The target was a type II toxin-antitoxin system death-on-curing family toxin from Planctomycetota: MMRYLTYEELLALHLVLMRDKMQETYYGVLNEGLLQSALARPRQAAHDEAADGLKQAAYLFHGLLMNHGFAQGNKRTAYLALEWFLENNSLGTVAASDEDMIAMCFTAENEKWTVEQIEQWLRGQIRQIKR

The starting antibody Fv, numbered sequentially along each chain, was: VH: EVQLVESGGGLVQPGGSLRLSCAASGFFRSNREYHWVRQAPGKGLEWVASIRRRGGSTSYADSVKGRFTISADTSKNTAYLQMNSLRAEDTAVYYCARGFPIKLQYWGQGTLVTVSS VL: DIQMTQSPSSLSASVGDRVTITCRASQSVGLLLAWYQQKPGKAPKLLIYSASVLDSGVPSRFSGSRSGTDFTLTISSLQPEDFATYYCQQFYSTIETFGQGTKVEIK

Predicted starting complex, target first:
Amino acid sequence: MMRYLTYEELLALHLVLMRDKMQETYYGVLNEGLLQSALARPRQAAHDEAADGLKQAAYLFHGLLMNHGFAQGNKRTAYLALEWFLENNSLGTVAASDEDMIAMCFTAENEKWTVEQIEQWLRGQIRQIKR
Amino acid sequence: EVQLVESGGGLVQPGGSLRLSCAASGFFRSNREYHWVRQAPGKGLEWVASIRRRGGSTSYADSVKGRFTISADTSKNTAYLQMNSLRAEDTAVYYCARGFPIKLQYWGQGTLVTVSS
Amino acid sequence: DIQMTQSPSSLSASVGDRVTITCRASQSVGLLLAWYQQKPGKAPKLLIYSASVLDSGVPSRFSGSRSGTDFTLTISSLQPEDFATYYCQQFYSTIETFGQGTKVEIK
Repeated sequence: MMRYLTYEELLALHLVLMRDKMQETYYGVLNEGLLQSALARPRQAAHDEAADGLKQAAYLFHGLLMNHGFAQGNKRTAYLALEWFLENNSLGTVAASDEDMIAMCFTAENEKWTVEQIEQWLRGQIRQIKR
Repeated sequence: EVQLVESGGGLVQPGGSLRLSCAASGFFRSNREYHWVRQAPGKGLEWVASIRRRGGSTSYADSVKGRFTISADTSKNTAYLQMNSLRAEDTAVYYCARGFPIKLQYWGQGTLVTVSS
Repeated sequence: DIQMTQSPSSLSASVGDRVTITCRASQSVGLLLAWYQQKPGKAPKLLIYSASVLDSGVPSRFSGSRSGTDFTLTISSLQPEDFATYYCQQFYSTIETFGQGTKVEIK
């Protein structure tokens, strides 16, 4: 059973991220509808196209990155949400460094990557959990 | 399965030092927070320190700031709490906790630190 | 530091009772509050995070709610395994304080 990120959880992730960077904590929501839309895409893709877990992760990340539902921190929040989704669904770990992830976010946004381009990037970065 | 195992507790005189370890297994290595939470005998939970792997930021309770240092070794999936200038009031069971931000989902069973003459 | 004040500090209840525990923050903490259960000699166990979201495997008789800076943990029908001490914790500040705890005892 897939575990999906709720709106309340997304806001909590965003708040924790922003408190570390801004010294003051706040919710910087510009458009709740865009955030809810991004959160709905993974489950919808599973239903409509039988998307696997990694494709669902790509839908989540793409939506949060491109929709700009927050005033600030959209790239970092999208990355944190992606990691949340991967871990809570046992889908692996992104090998890229934090620096490489931010650079990828800029590239994906500037070049208007599709979900499929994000999915292909993600599949190249995923490493299985080793113990 | 996810496990946290604390070690390094024991009896120490006031002014002494101890280093606690928290070995994690069954976790992803990246982007995880470690927390130390202590509980004096018969008392409630007291947050002590956190380290947030992303960006390496640390935070400390006022009662331990300047004396305790939290660190993590991601290659060993292990966090540490270096405790210096120990005082009798630092006597407690020290728990290691880990989880995604906003919750402490995983806890070890704790290690006892006793500070007395 | 943000103070988290729990009430009551202890209570006695019978199996089947509705139990309500309150945690009040000294300033706004948004949704960044969690509830934990602890039994003697054991580590705490997460029950609720983000004020109202049940952790996986937590019985539905547990619920959490928020009204401003007041947070409530409710056990709708107390079971024998629910006799424990309960703590709230805020994550709004990087100084992530706990409440003092509420001990729920068998009447």

Every structure and outcome here was computed, so each verdict reflects a prediction and not a laboratory measurement.

The first trial was heavy F28I + heavy N31K, both in CDR-H1. F28 had rested against the target's E87 and I129, and N31 had hydrogen-bonded to its E83. Predicted binding was about the same, and the starting design remained the current lead. I28 kept only the I129 contact, while K31 formed salt bridges with target E83 and D98 and a hydrogen bond to the A96 backbone. Lysine suited this acidic patch, but the pair brought no net gain.

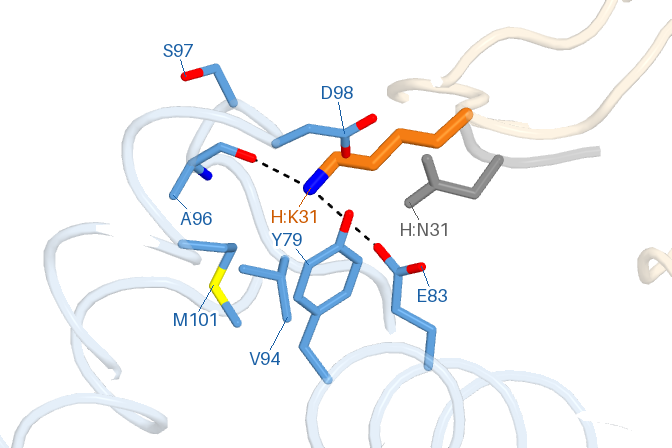
Heavy N31K near target E83, A96 and D98, with the old side chain gray, the new one orange and target residues blue. These views use one predicted model apiece and draw its polar contacts as dashes; a bond that most other predictions lack is treated as absent in the text.

Next came heavy F28L + heavy R32Y, replacing that same phenylalanine and an arginine that had made a salt bridge with target E87. The pair was predicted to be tolerated and was not kept. L28 only grazed target I129, but Y32 lay against E87 and hydrogen-bonded to it, suggesting that a neutral donor could stand in for the charge.

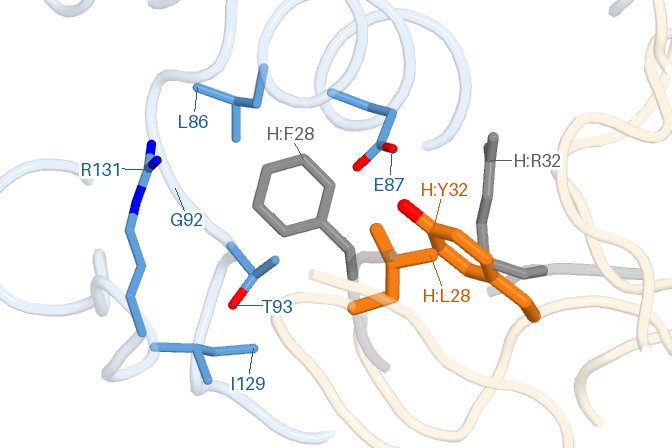
Heavy F28L + heavy R32Y with target E87, T93 and I129.

Heavy N31R, on its own, replaced the asparagine bonded to target E83. Computed binding hardly moved, so the current lead stood. Like the lysine, R31 bridged to target E83 and D98 and reached the A96 backbone, while heavy I102 lost touch with target V16. Heavy R54 already paired with both acids, so another cation may have had little to add.

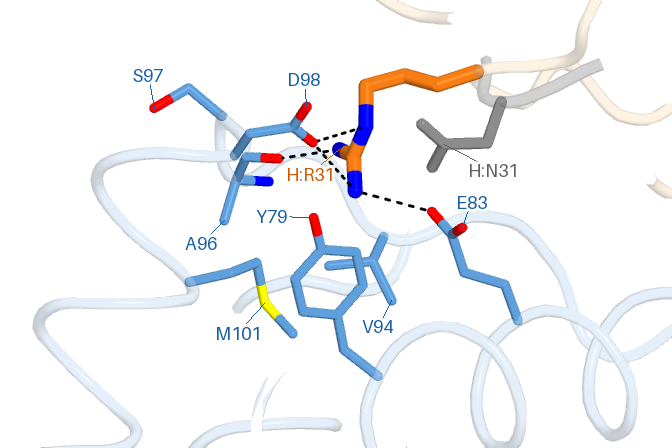
Heavy N31R among target E83, A96 and D98.

Heavy S30P changed a CDR-H1 serine that had no consistent partner on the target. The swap was predicted to be harmless, though not worth carrying forward. Proline found no partner either, but the binder settled differently: heavy R53 gained a salt bridge to target E83, while the links from heavy N31 to E83 and heavy R54 to D98 disappeared. These changes may have roughly cancelled.

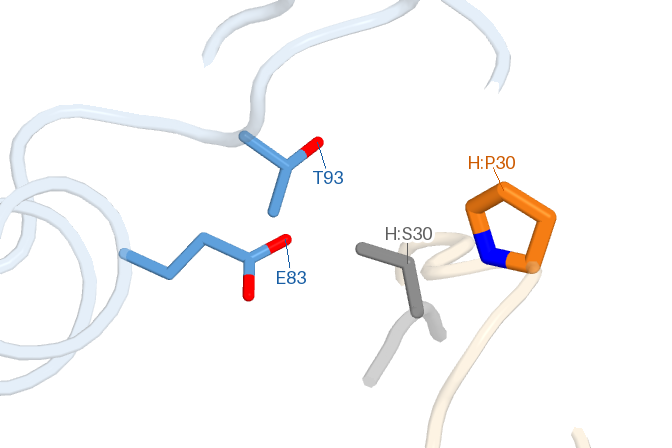
Heavy S30P with target E83 and T93.

Heavy R52W + light F91W altered two neighbors of target R19. In CDR-H2, R52 had held its positive charge near that arginine, and in CDR-L3, F91 had hydrogen-bonded to it through the backbone. The design came out level in the prediction and was set aside. W52 lay against target V16 and R19, and W91 kept the backbone bond. Removing the apparent repulsion brought no visible benefit in this combination.

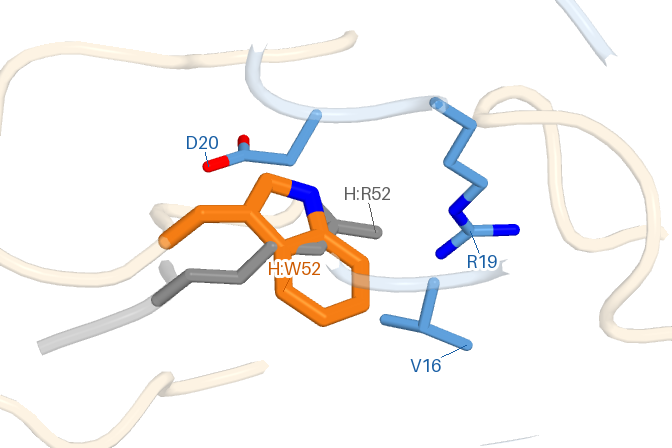
Heavy R52W beside target V16, R19 and D20.

The next trial combined heavy F27M + light L32A + light S50H. F27 had brushed target I129 and S50 had brushed E8 and A12, whereas L32, in CDR-L1, had sat firmly on the helix carrying target A12, L15 and V16. Predicted binding was far weaker, and the swaps were dropped. No reliable binding arrangement emerged, so there were no new contacts to read. Shortening the leucine plausibly stripped cover from that hydrophobic surface, although the other swaps could have contributed.

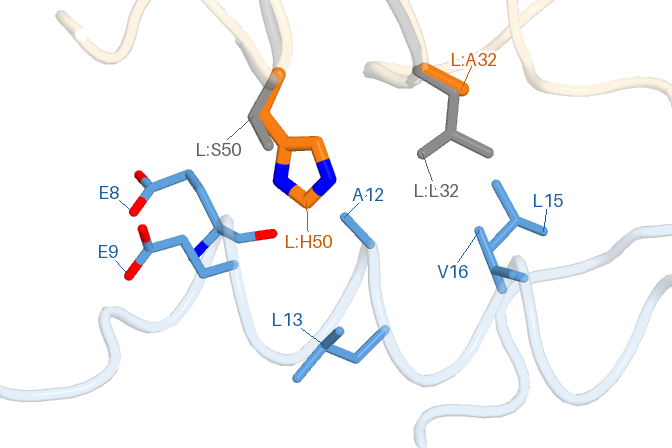
Light S50H + light L32A, overlaid on the earlier design's pose, with target E8, A12, L15 and V16.

Light F91I returned to the residue whose backbone bonded to target R19. This swap was predicted to be advantageous, and the design became the current lead. The backbone bond survived, and the differences lay elsewhere: heavy I102 reached target E9, heavy K103 bonded to N88 and light Y92 met L15, while light E96 lost its salt bridge to R19. The smaller, branched side chain may have let neighboring loops settle better, but two of those gains had also appeared in neutral trials, so the contacts gave no clear explanation.

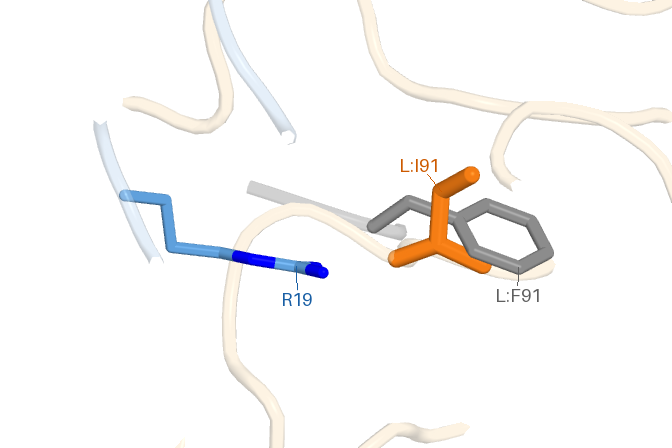
Light F91I next to target R19.

Heavy R32D reversed the charge of the arginine paired with target E87. Computed binding went down, and the current lead was retained. D32 made no lasting contact, and heavy F28 came away from target T93 and I129, although heavy R29 took over the salt bridge. Unlike arginine or tyrosine, a short acid could not donate a hydrogen bond to E87 and was probably repelled by it.

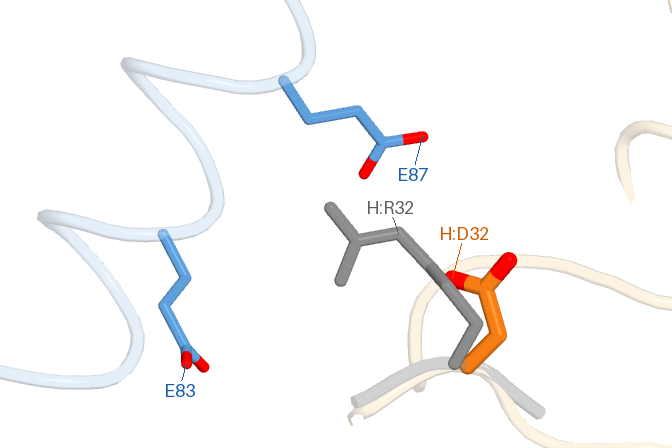
Heavy R32D with target E83 and E87.

In heavy F28T + heavy R32E + heavy K103R, the outgoing F28 had touched target S90, G92, T93 and I129, and R32 had paired with E87. K103, in CDR-H3, had bonded to target N88 while lying near the positive R3. The combination came out behind in the prediction and was discarded. The binder repositioned, with T28 against target I129 and K130, E32 unengaged, and both R103 and heavy R29 bridging to E87. Light L31 and L32 lost their contacts with target L11 and L15, respectively. An acid at heavy 32 was again a likely culprit, though it was not isolated here.

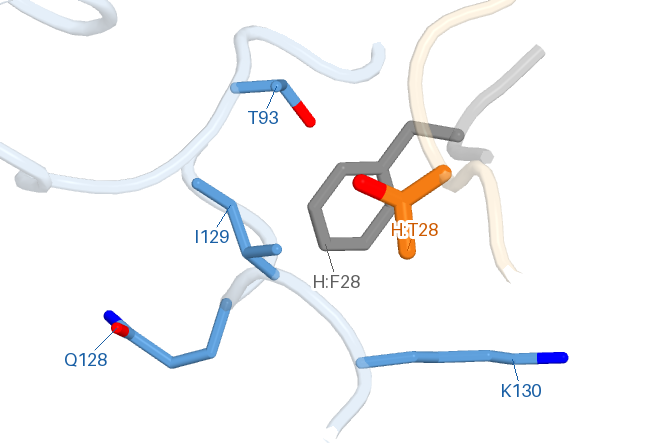
Heavy F28T, with the old binder overlaid on the new pose, near target T93, I129 and K130.

Heavy N31E replaced an asparagine that, in the current lead, only skimmed target E83. It was predicted to be damaging and was left behind. E31 put its negative charge beside E83, which gained heavy R29 as a partner. Since asparagine, lysine and arginine had all been accommodated here, repulsion was the likely cause.

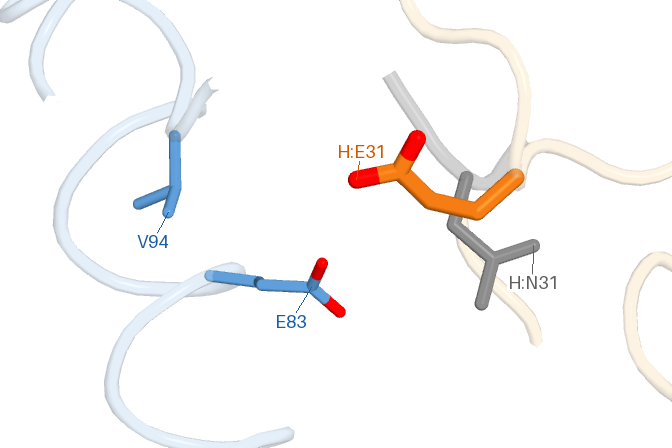
Heavy N31E near target E83 and V94.

Heavy G55A + light G30E replaced two glycines, the first in CDR-H2 with no regular target contact, the second in CDR-L1 just reaching target L15. Predicted binding was far stronger, making this the current lead. E30 now leaned on L15, which light Y92 no longer touched, while A55 still had no consistent partner. The glutamate's methylene groups may have covered the leucine, and removing glycines may have stiffened both loops. The modest contact changes did not explain so large a gain, and neither swap could be credited alone.

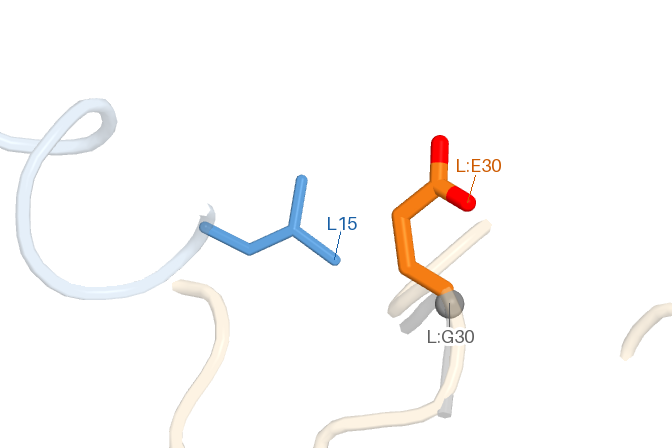
Light G30E beside target L15.

Then came heavy F27E + heavy R32K + heavy F100W. F27 had been making no dependable contact, R32 had paired with target E87, and F100, in CDR-H3, had nestled among target L13, L80, E83 and W84. Computed binding went up, and all three swaps entered the current lead. E27 grazed target R127, and K32 preserved the salt bridge. W100 gave up L13 but kept the other contacts, and both touched and hydrogen-bonded to E87. Nearby, heavy S30 and N31 bonded to target D98 and E83, respectively, while heavy R53 lost its links to Y79, E83 and D98. An indole, with a broad face and an NH donor, plausibly suited this hydrophobic site with an acidic rim, though its share of the gain was unknown.

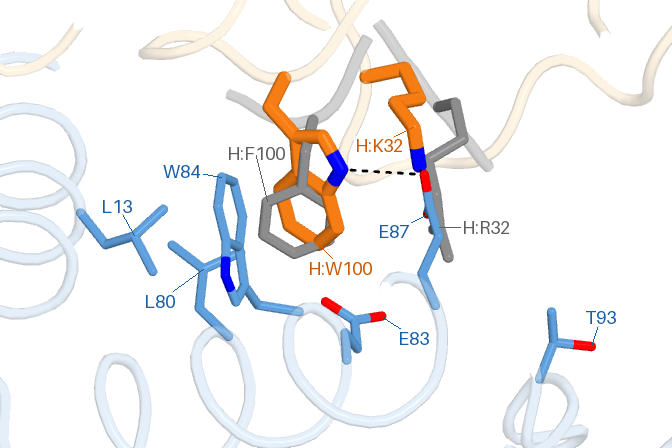
Heavy F100W + heavy R32K with target L13, L80, E83, W84 and E87.

Heavy W100N + light L32W + light I91Y changed that tryptophan, the leucine over target A12, L15 and V16, and the isoleucine whose backbone bonded to R19. The set was predicted to be severely harmful and was rejected. The complex could not be modelled with any certainty. Asparagine was probably too small and polar to replace the indole, and tryptophan may have crowded the helix, but the effects could not be separated.

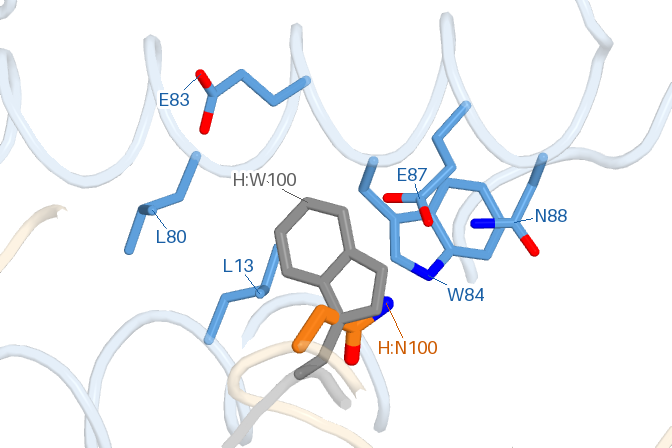
Heavy W100N amid target L80, E83, W84 and E87.

Light L32G + light S56L + light I91Y revisited the same two light positions, along with a CDR-L2 serine that had hydrogen-bonded to target R3. The design fell far behind in the prediction, leaving the current lead unchanged. G32 retained only a faint contact with target L15, light L31 lost A12, and L56 engaged nothing, although light Y49 picked up R3. Y91 kept the backbone bond and touched target V16. Because other aromatics had been accommodated at light 91, the missing leucine was the likelier cause, though this remained an inference.

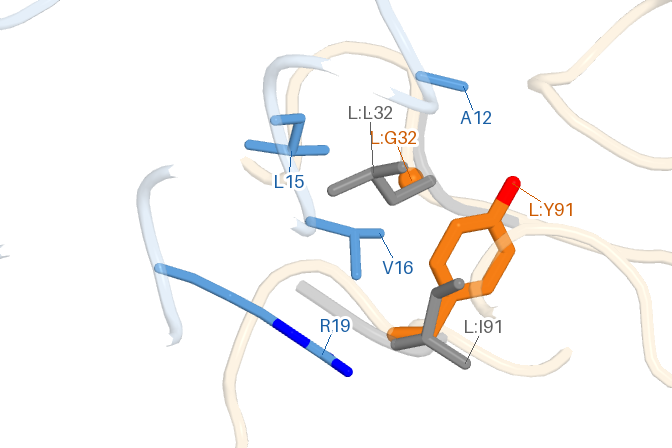
Light I91Y + light L32G with target A12, L15, V16 and R19.

The best design overall carried heavy F27E + R32K + G55A + F100W and light G30E + F91I. Its predicted binding was far stronger than the start's, with a confidently modelled interface: VH: EVQLVESGGGLVQPGGSLRLSCAASGEFRSNKEYHWVRQAPGKGLEWVASIRRRAGSTSYADSVKGRFTISADTSKNTAYLQMNSLRAEDTAVYYCARGWPIKLQYWGQGTLVTVSS VL: DIQMTQSPSSLSASVGDRVTITCRASQSVELLLAWYQQKPGKAPKLLIYSASVLDSGVPSRFSGSRSGTDFTLTISSLQPEDFATYYCQQIYSTIETFGQGTKVEIK

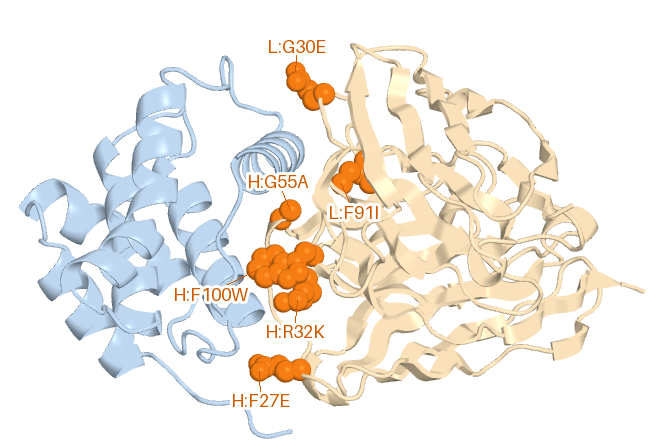
The whole final complex, with the target pale blue, the binder pale orange and side chains that differ from the start as orange spheres.

The predictions favored a binder that covered two hydrophobic helical surfaces and complemented the charges around them. Target A12, L15 and V16 suited aliphatic side chains, supplied by light L31 and L32 and heavy P101 and I102. The site around target L80 and W84 suited a large aromatic at heavy 100, with tryptophan also reaching E87.

The acidic patch of target E83, E87 and D98 called for cations or hydrogen-bond donors, as at heavy N31, K32 and R54, although extra positive charge at heavy 31 brought no predicted gain. Target R19 was held by light E96, heavy E33 and the backbone of light 91, where isoleucine was preferred to phenylalanine. The predictions also favored light E30 and heavy A55 together over the two glycines.

The things to avoid were acids at heavy 31 or 32 and, less certainly because those swaps never came alone, a small polar residue at heavy 100 or a much smaller or bulkier side chain at light 32.